# Side-chain recognition between a minibinder and nucleoid-associated protein E3J47_06365

The starting design was a 75-residue minibinder that laid two helices against a largely helical surface of its target, the nucleoid-associated protein E3J47_06365 from Bacteria candidate phyla. All structures and changes in binding described here were computed, not measured.

Target sequence: MVRKLGEGIKRQEERVKNIMREAQKLQAKLLEELRKVKVEGSAGGGMVRIEMDGEQTVISVKIEPQILEDKDISMLEDLILAAFNDAKKKVTEETQESFKSITGFSIPT

Starting binder sequence: SLSRFLMYQIAKGNIERIVKKIDKTHAKLYAQKDAGADADPKKVKRLNKKANRLIDQLAGQAKILGVILELAEAL

Co-folded model of the target and the binder:
Amino acid sequence: MVRKLGEGIKRQEERVKNIMREAQKLQAKLLEELRKVKVEGSAGGGMVRIEMDGEQTVISVKIEPQILEDKDISMLEDLILAAFNDAKKKVTEETQESFKSITGFSIPT
Amino acid sequence: SLSRFLMYQIAKGNIERIVKKIDKTHAKLYAQKDAGADADPKKVKRLNKKANRLIDQLAGQAKILGVILELAEAL
């Protein structure tokens, strides 16, 4: 009985190790797929545009030179904030739709 | 509230919780093994059933991650 108990525990531990190895590989691949999600946030009719990935990393910022003609730094700052928040909203919506489409569940809010 | 890693964090959290429960259950099984002749056969049976249920749940989480990944790659 004691020998069989020890052997049973070791079989369970080996099964856990194998499952964890597989799960870690799948999690790494899932993170890689999230990085392929890319969106563009914009403000001021496209005068400020921000590209963002599914990890919410900003990839690029584009500012149309015309915005500088007014020399209104406060307006530029407001447009950058708005474009950034627009990009974040789009990334969140893209991620939620992918999750719902694949799993049938909504992410709680 | 919402994170770019939300799906990853949910799955990771579930796996971590299940692994902790398995570790606690295995610790109790090792204590029964160390008790030798004083081991309680009914307790060993219940603990083995619990460990197997938890390991099945862990496998289920890995399978769900696999399905999510396959669907994401197809899109």
């Amino acid at each position: 009985m004691v020998r069989k108990l020890g052997e049973g525990i070791k079989r369970q531990e080996e099964r856990v190790k194998n499952i964890m190895r597989e799960a870690q590989k799948l999690q790494a691949k899932l993170l890689e797929e999230l990085r392929k999600v890319k969106v563009e946030g914009s403000a001021g009719g496209g005068m400020v545009r921000i590209e963002m990935d599914g990890e919410q990393t900003v990839i690029s910022v584009k500012i149309e030179p015309q915005i500088l003609e007014d020399k209104d730094i406060s307006m530029l700052e407001d447009l950058i904030l708005a474009a950034f928040n627009d990009a974040k909203k789009k990334v969140t919506e893209e991620t939620q739709e992918s999750f719902k489409s694949i799993t049938g569940f909504s992410i709680p809010t | 509230s919402l994170s770019r890693f939300l799906m990853y964090q949910i799955a990771k959290g579930n796996i971590e919780r299940i692994v902790k429960k398995i570790d606690k259950t295995h610790a109790k099984l090792y204590a029964q093994k160390d008790a030798g002749a004083d081991a309680d056969p009914k307790k060993v049976k219940r603990l083995n059933k619990k460990a197997n249920r938890l390991i099945d749940q862990l496998a289920g989480q890995a399978k769900i991650l696999g399905v999510i990944l396959e669907l994401a790659e197809a899109l």

At one end of the interface, binder H26, N48 and N52 formed hydrogen bonds to target Q12, binder Y30 bonded to target E13, and binder D56 made a salt bridge with target R15. Along the middle, aliphatic side chains from both binder helices covered target V16, I19, M20, L26 and L30. At the far end, residues near the binder's termini met target E33, L34, F99, I102 and I107. Each variant was made from the best design so far, the incumbent, and compared with it.

1. The variant carrying H26N and E73D was predicted to bind less tightly than the incumbent. Binder H26 had rested against target I9, Q12 and E13 and hydrogen-bonded to Q12, whereas the smaller asparagine only grazed Q12 and E13. Binder D73 lost the glutamate's packing against target E33 but remained near its like charge. This pair alone could not apportion the loss, and both mutations were dropped.

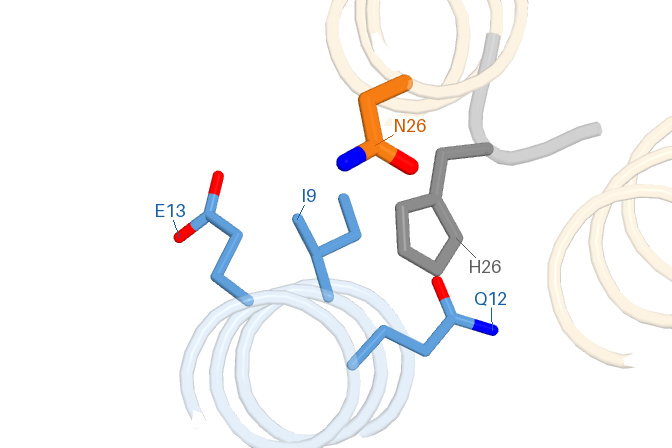
H26N beside target I9, Q12 and E13, with the old side chain gray, the new one orange and the target's residues blue. Only one of the repeated predictions is pictured each time, with dashes for its possible hydrogen bonds; a bond that most other predictions lack is treated as absent in the text.

2. L71A gave a binder predicted to be on par with the incumbent. The leucine had leaned on target I102, while alanine scarcely reached I102 and T103. That hydrophobic contact appeared dispensable, but removing it brought no advantage, and the starting design stayed.

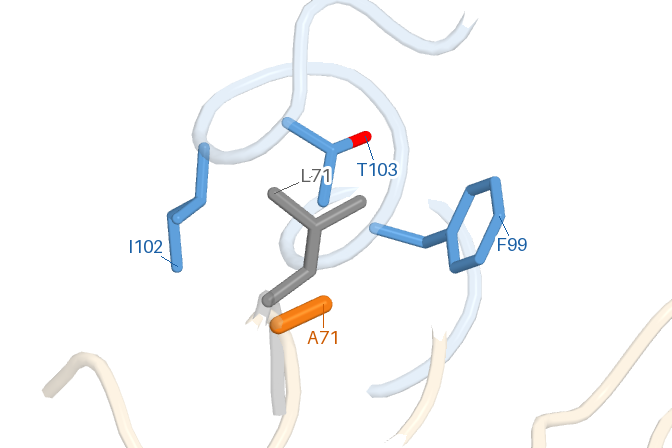
L71A near target F99, I102 and T103, with the old binder laid onto the new pose.

3. Set against the incumbent, the variant with A62V and A72H bound about the same in the model. Binder V62 reached target I19, E22 and A23 from a position that had made only glancing contact, and H72 added a hydrogen bond to target E33. Meanwhile, binder A59 lost touch with target I19. The new contacts yielded no net benefit, and neither mutation was kept.

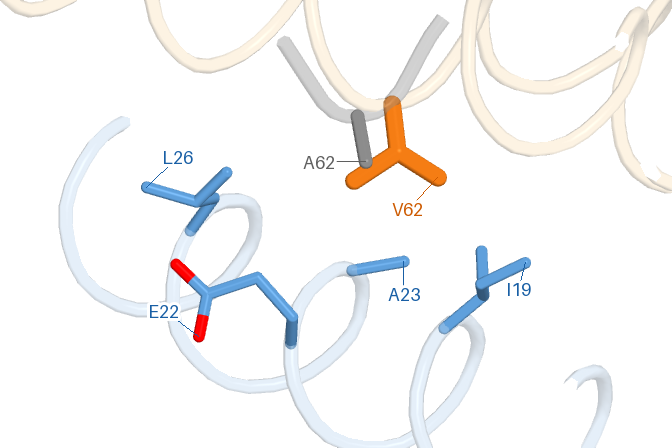
A62V with target I19, E22, A23 and L26.

4. A72E amounted to a neutral mutation for predicted binding. Alanine had lain against target E33, and the replacement put a carboxylate near both E33 and E97. Binder L2 also gained contact with target F99. Repulsion may have been softened by solvent or offset by that gain, and the incumbent stood.

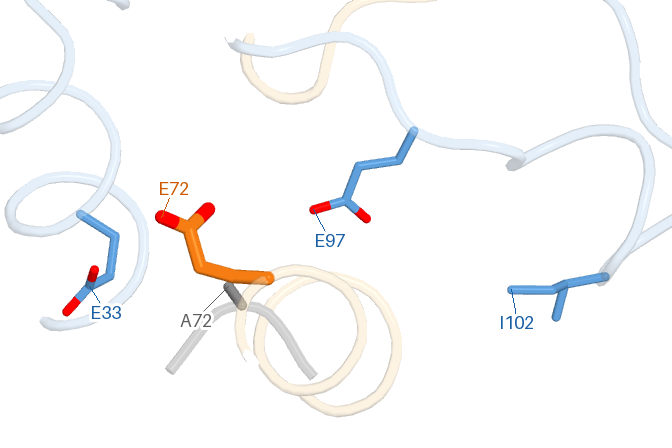
A72E with target E33, E97 and I102.

5. Introduced into the binder, L71V left the computed affinity essentially conserved. The shorter, branched side chain still met target I102 and also touched F99. Together with the alanine variant, this suggested that position 71 was indifferent to modest changes in aliphatic size. Valine was not adopted.

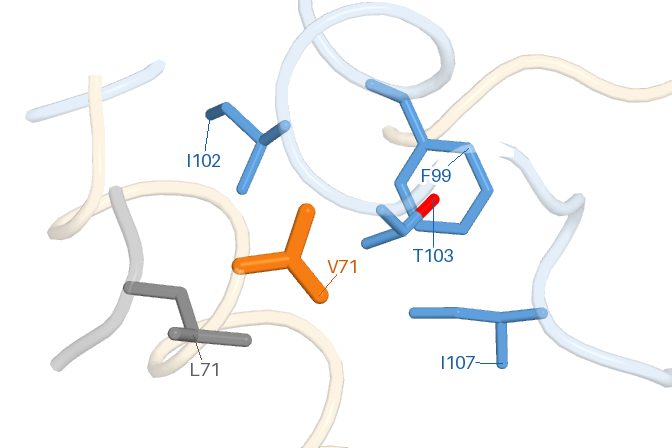
L71V with target F99, I102, T103 and I107.

6. Placed in the incumbent, A62W produced a loss in predicted binding. Alanine had sat at the fringe of target I19, A23 and L26. Tryptophan pressed against A23, the pose shifted, and binder F5, M7 and Y8 lost their respective contacts with target E55, F99 and L31. Since valine had been tolerated here in variant 3, the indole was probably too bulky for the space between the helices. It was discarded.

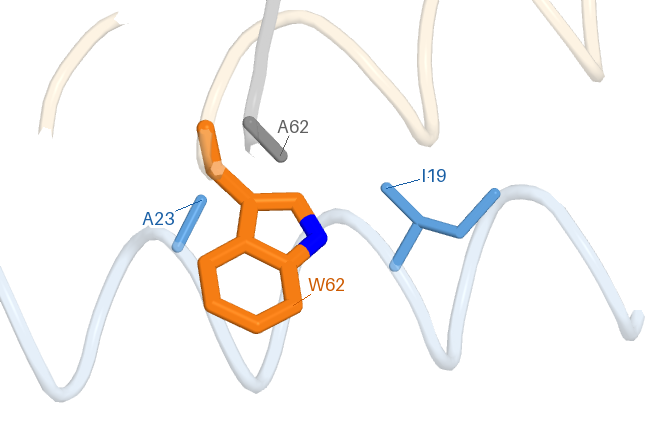
A62W near target I19 and A23, with the old binder laid onto the new pose.

7. The modelled complex with the K33Y variant was about as tight as that with the incumbent. Tyrosine preserved the lysine's contacts with target L5 and G6 and extended to V2. Elsewhere, binder P41 met target M1, while binder A72 parted from target E33. Wider coverage of the target's N-terminus apparently added little, and lysine remained.

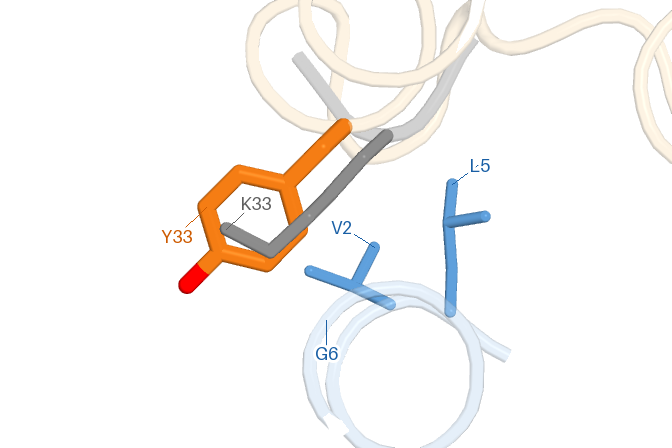
K33Y with target V2, L5 and G6.

8. V19F made a binder expected to match the incumbent. Valine had touched target M20, and the aromatic ring spanned both V16 and M20, with binder P41 again reaching target M1. Binder I22 and I55 already covered target V16, which may explain why further hydrophobic contact there went unrewarded. The mutation was not retained.

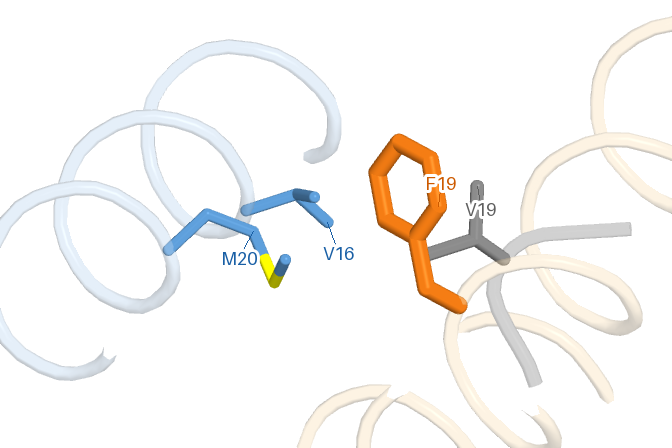
V19F with target V16 and M20.

9. Compared with the incumbent, the variant bearing L29F and A59I bound far more weakly in the model. Binder F29 kept the leucine's contact with target I9 but spread onto L5 and G6, which binder K33 relinquished. Binder I59 met target I19 as alanine had, while neighbouring binder I55 lost target R15. Either enlargement could have crowded an already fitted surface, but neither was tested alone. Both were rejected.

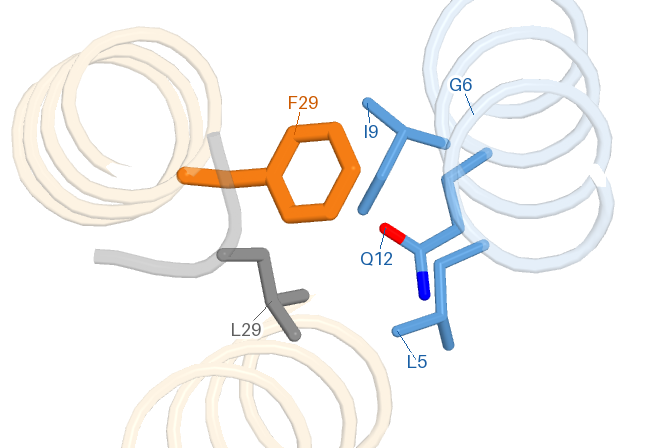
L29F with target L5, G6, I9 and Q12.

10. K33E counted as a neutral change in predicted binding. The binder's new glutamate stayed against target L5 but gave up G6. With lysine, tyrosine and glutamate faring alike, binder position 33 seemed to demand no particular charge, consistent with its uncharged partners. The incumbent was unchanged.

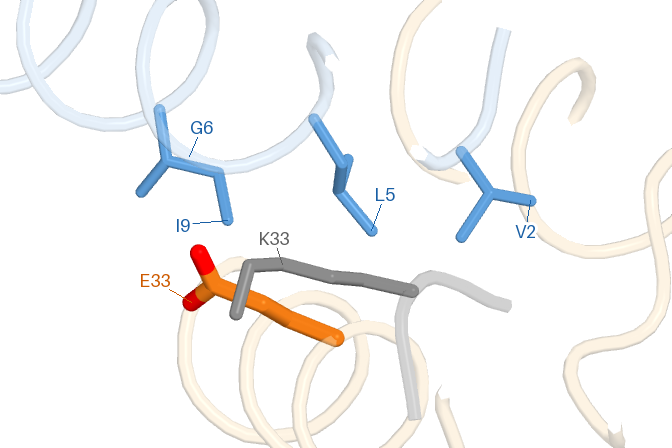
K33E with target V2, L5, G6 and I9.

11. Introduced on its own, H26N compromised the predicted affinity. As in variant 1, the hydrogen bond to target Q12 and the contact with I9 disappeared, leaving only a light touch on Q12 and E13. This mutation was therefore sufficient for a loss without E73D. Asparagine can form hydrogen bonds, but it presumably lacked the reach and ring surface that let histidine bond and pack at once. Histidine stayed.

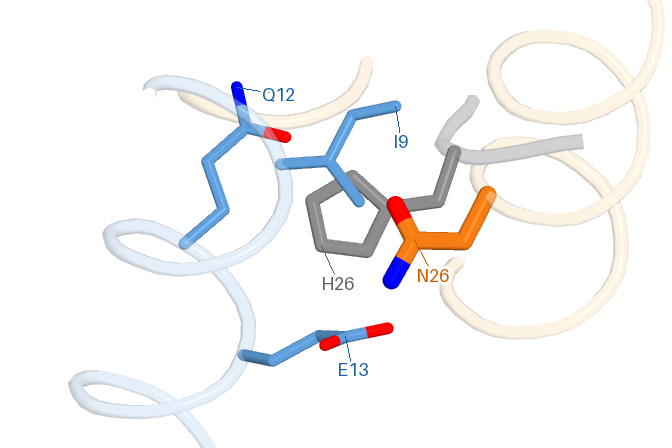
H26N with target I9, Q12 and E13.

12. In the incumbent, L2K produced no net change in computed binding. Lysine lay against target I107 as leucine had, plausibly through the methylene groups of its side chain. This loop position at the binder's N-terminus thus seemed to accept a charge, though the mutation was not carried forward.

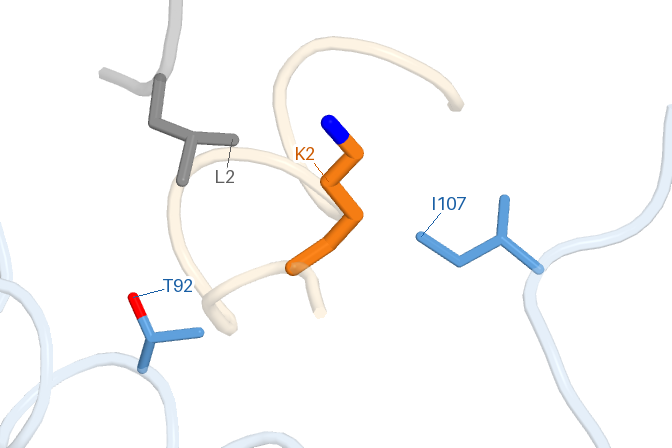
L2K near target T92 and I107, with the old binder laid onto the new pose.

13. The variant combining L6E and L71A was predicted to form a tighter complex than the incumbent. Binder position 6 exchanged hydrophobic contact with target I107 for a salt bridge with K88, and position 71 moved from target I102 to S98 and F99. Binder S3 gained a hydrogen bond to target Q56 and binder P41 met target M1, while binder M7 lost target F99. Because L71A alone had been neutral, the gain plausibly depended on L6E, although the two might have acted together. This variant became the incumbent, carrying both mutations forward.

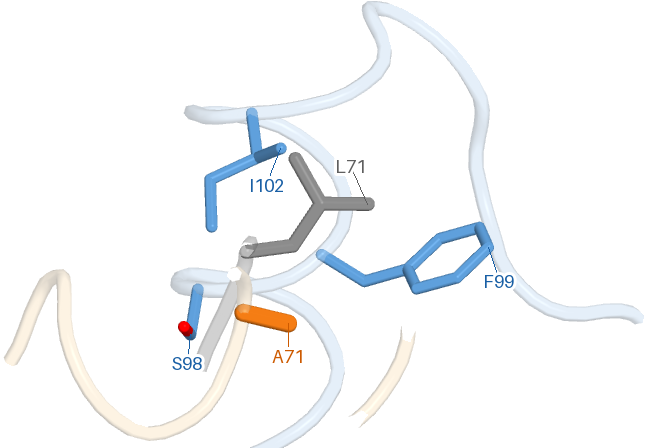
L71A near target S98, F99 and I102, with the old binder laid onto the new pose.

14. D56E with A74T yielded a binder predicted to be level with the new incumbent. Binder E56 maintained the salt bridge to target R15, suggesting that either acid could serve. Threonine at binder position 74 made no lasting contact where alanine had touched target I102, and binder A59 and A71 lost target I19 and F99, respectively. These losses had no evident net cost, and the pair was set aside.

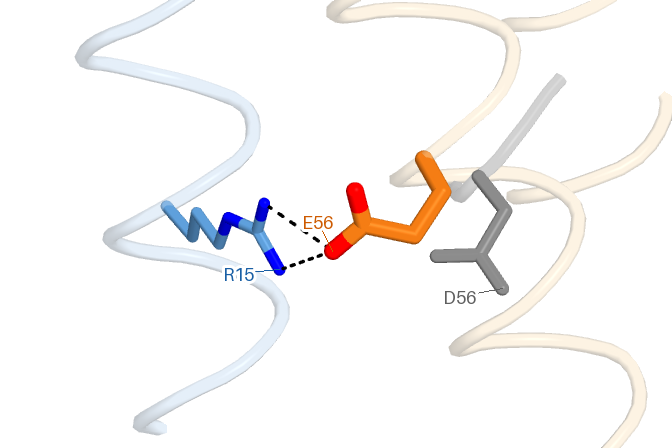
D56E with target R15.

15. Against the incumbent, the variant with A71N and A72V bound about equally in the model. Binder N71 left target S98 and F99 to hydrogen-bond with E97, while V72 extended from target E33 to L30 and L34 as well. Binder R4 gained hydrogen bonds to the backbone of target T95 and Q96. The contacts did not explain why these additions brought no gain. Neither mutation was kept.

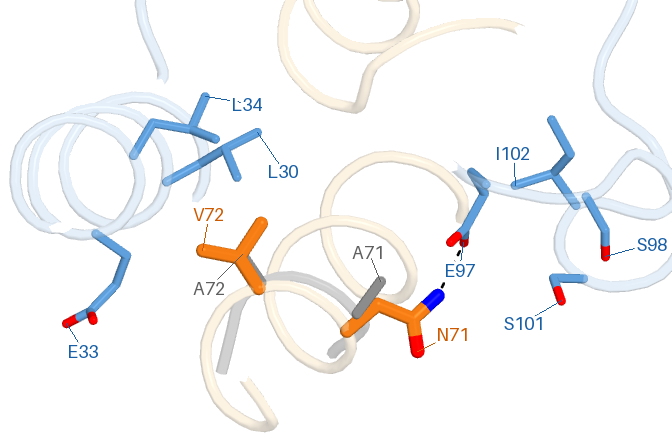
A72V and A71N with target L30, E33, L34, E97, S98, S101 and I102.

16. R4L amounted to a large upgrade in predicted binding over the incumbent. Leucine preserved the arginine's contacts with target L34 and T95, including the backbone hydrogen bond to T95, and added F99. Binder M7 regained target F99, Y8 hydrogen-bonded to target Q27 and A72 reached target L34, although binder L65 lost Q27. A compact nonpolar side chain probably suited the space by target L34 and F99 better than a long, charged one that is costly to strip of water. The mutation was kept.

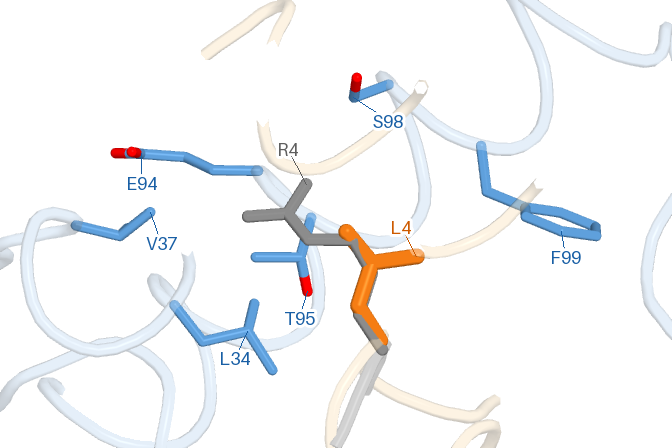
R4L with target L34, V37, E94, T95, S98 and F99.

The best design overall was variant 16, which carried R4L, L6E and L71A. It was predicted to bind far better than the starting design, and its interface was modelled with confidence.

Final binder sequence: SLSLFEMYQIAKGNIERIVKKIDKTHAKLYAQKDAGADADPKKVKRLNKKANRLIDQLAGQAKILGVILEAAEAL

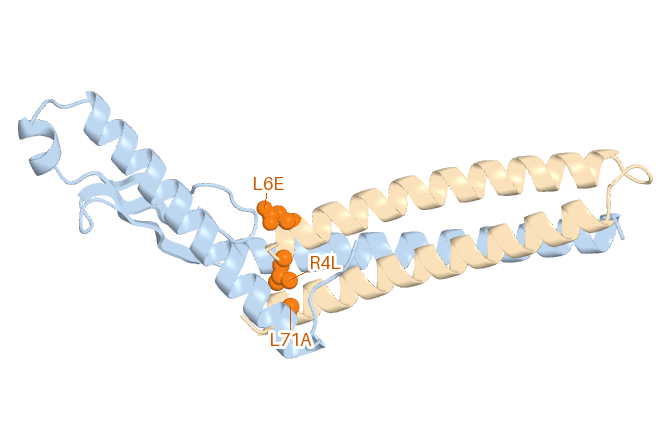
The whole final complex, with the target pale blue, the binder pale orange and the side chains that differ from the start as orange spheres.

For this target, the predictions favored a long hydrophobic seam anchored at both ends. At one end they preferred histidine to asparagine at binder position 26, within a polar cluster where Y30, N48, N52 and an acid at 56 engaged target Q12, E13 and R15. At the other they strongly preferred leucine to arginine at binder position 4, against target L34, T95 and F99. Glutamate at 6 together with alanine at 71 was also favored, though the salt bridge to target K88 was not among the final design's contacts. Binder F5, Y8, I15, I22, I55, L58, L65, I68 and L69 lined the seam, but their individual worth was untested.

The predictions disfavored shortening H26 to asparagine, placing tryptophan at 62, and enlarging 29 and 59 together. Binder positions 2, 19, 33 and 72 accepted the substitutions tried without benefit, so added contact alone was a poor guide. What the model appeared to reward was a side chain matched to its surroundings in polarity and size.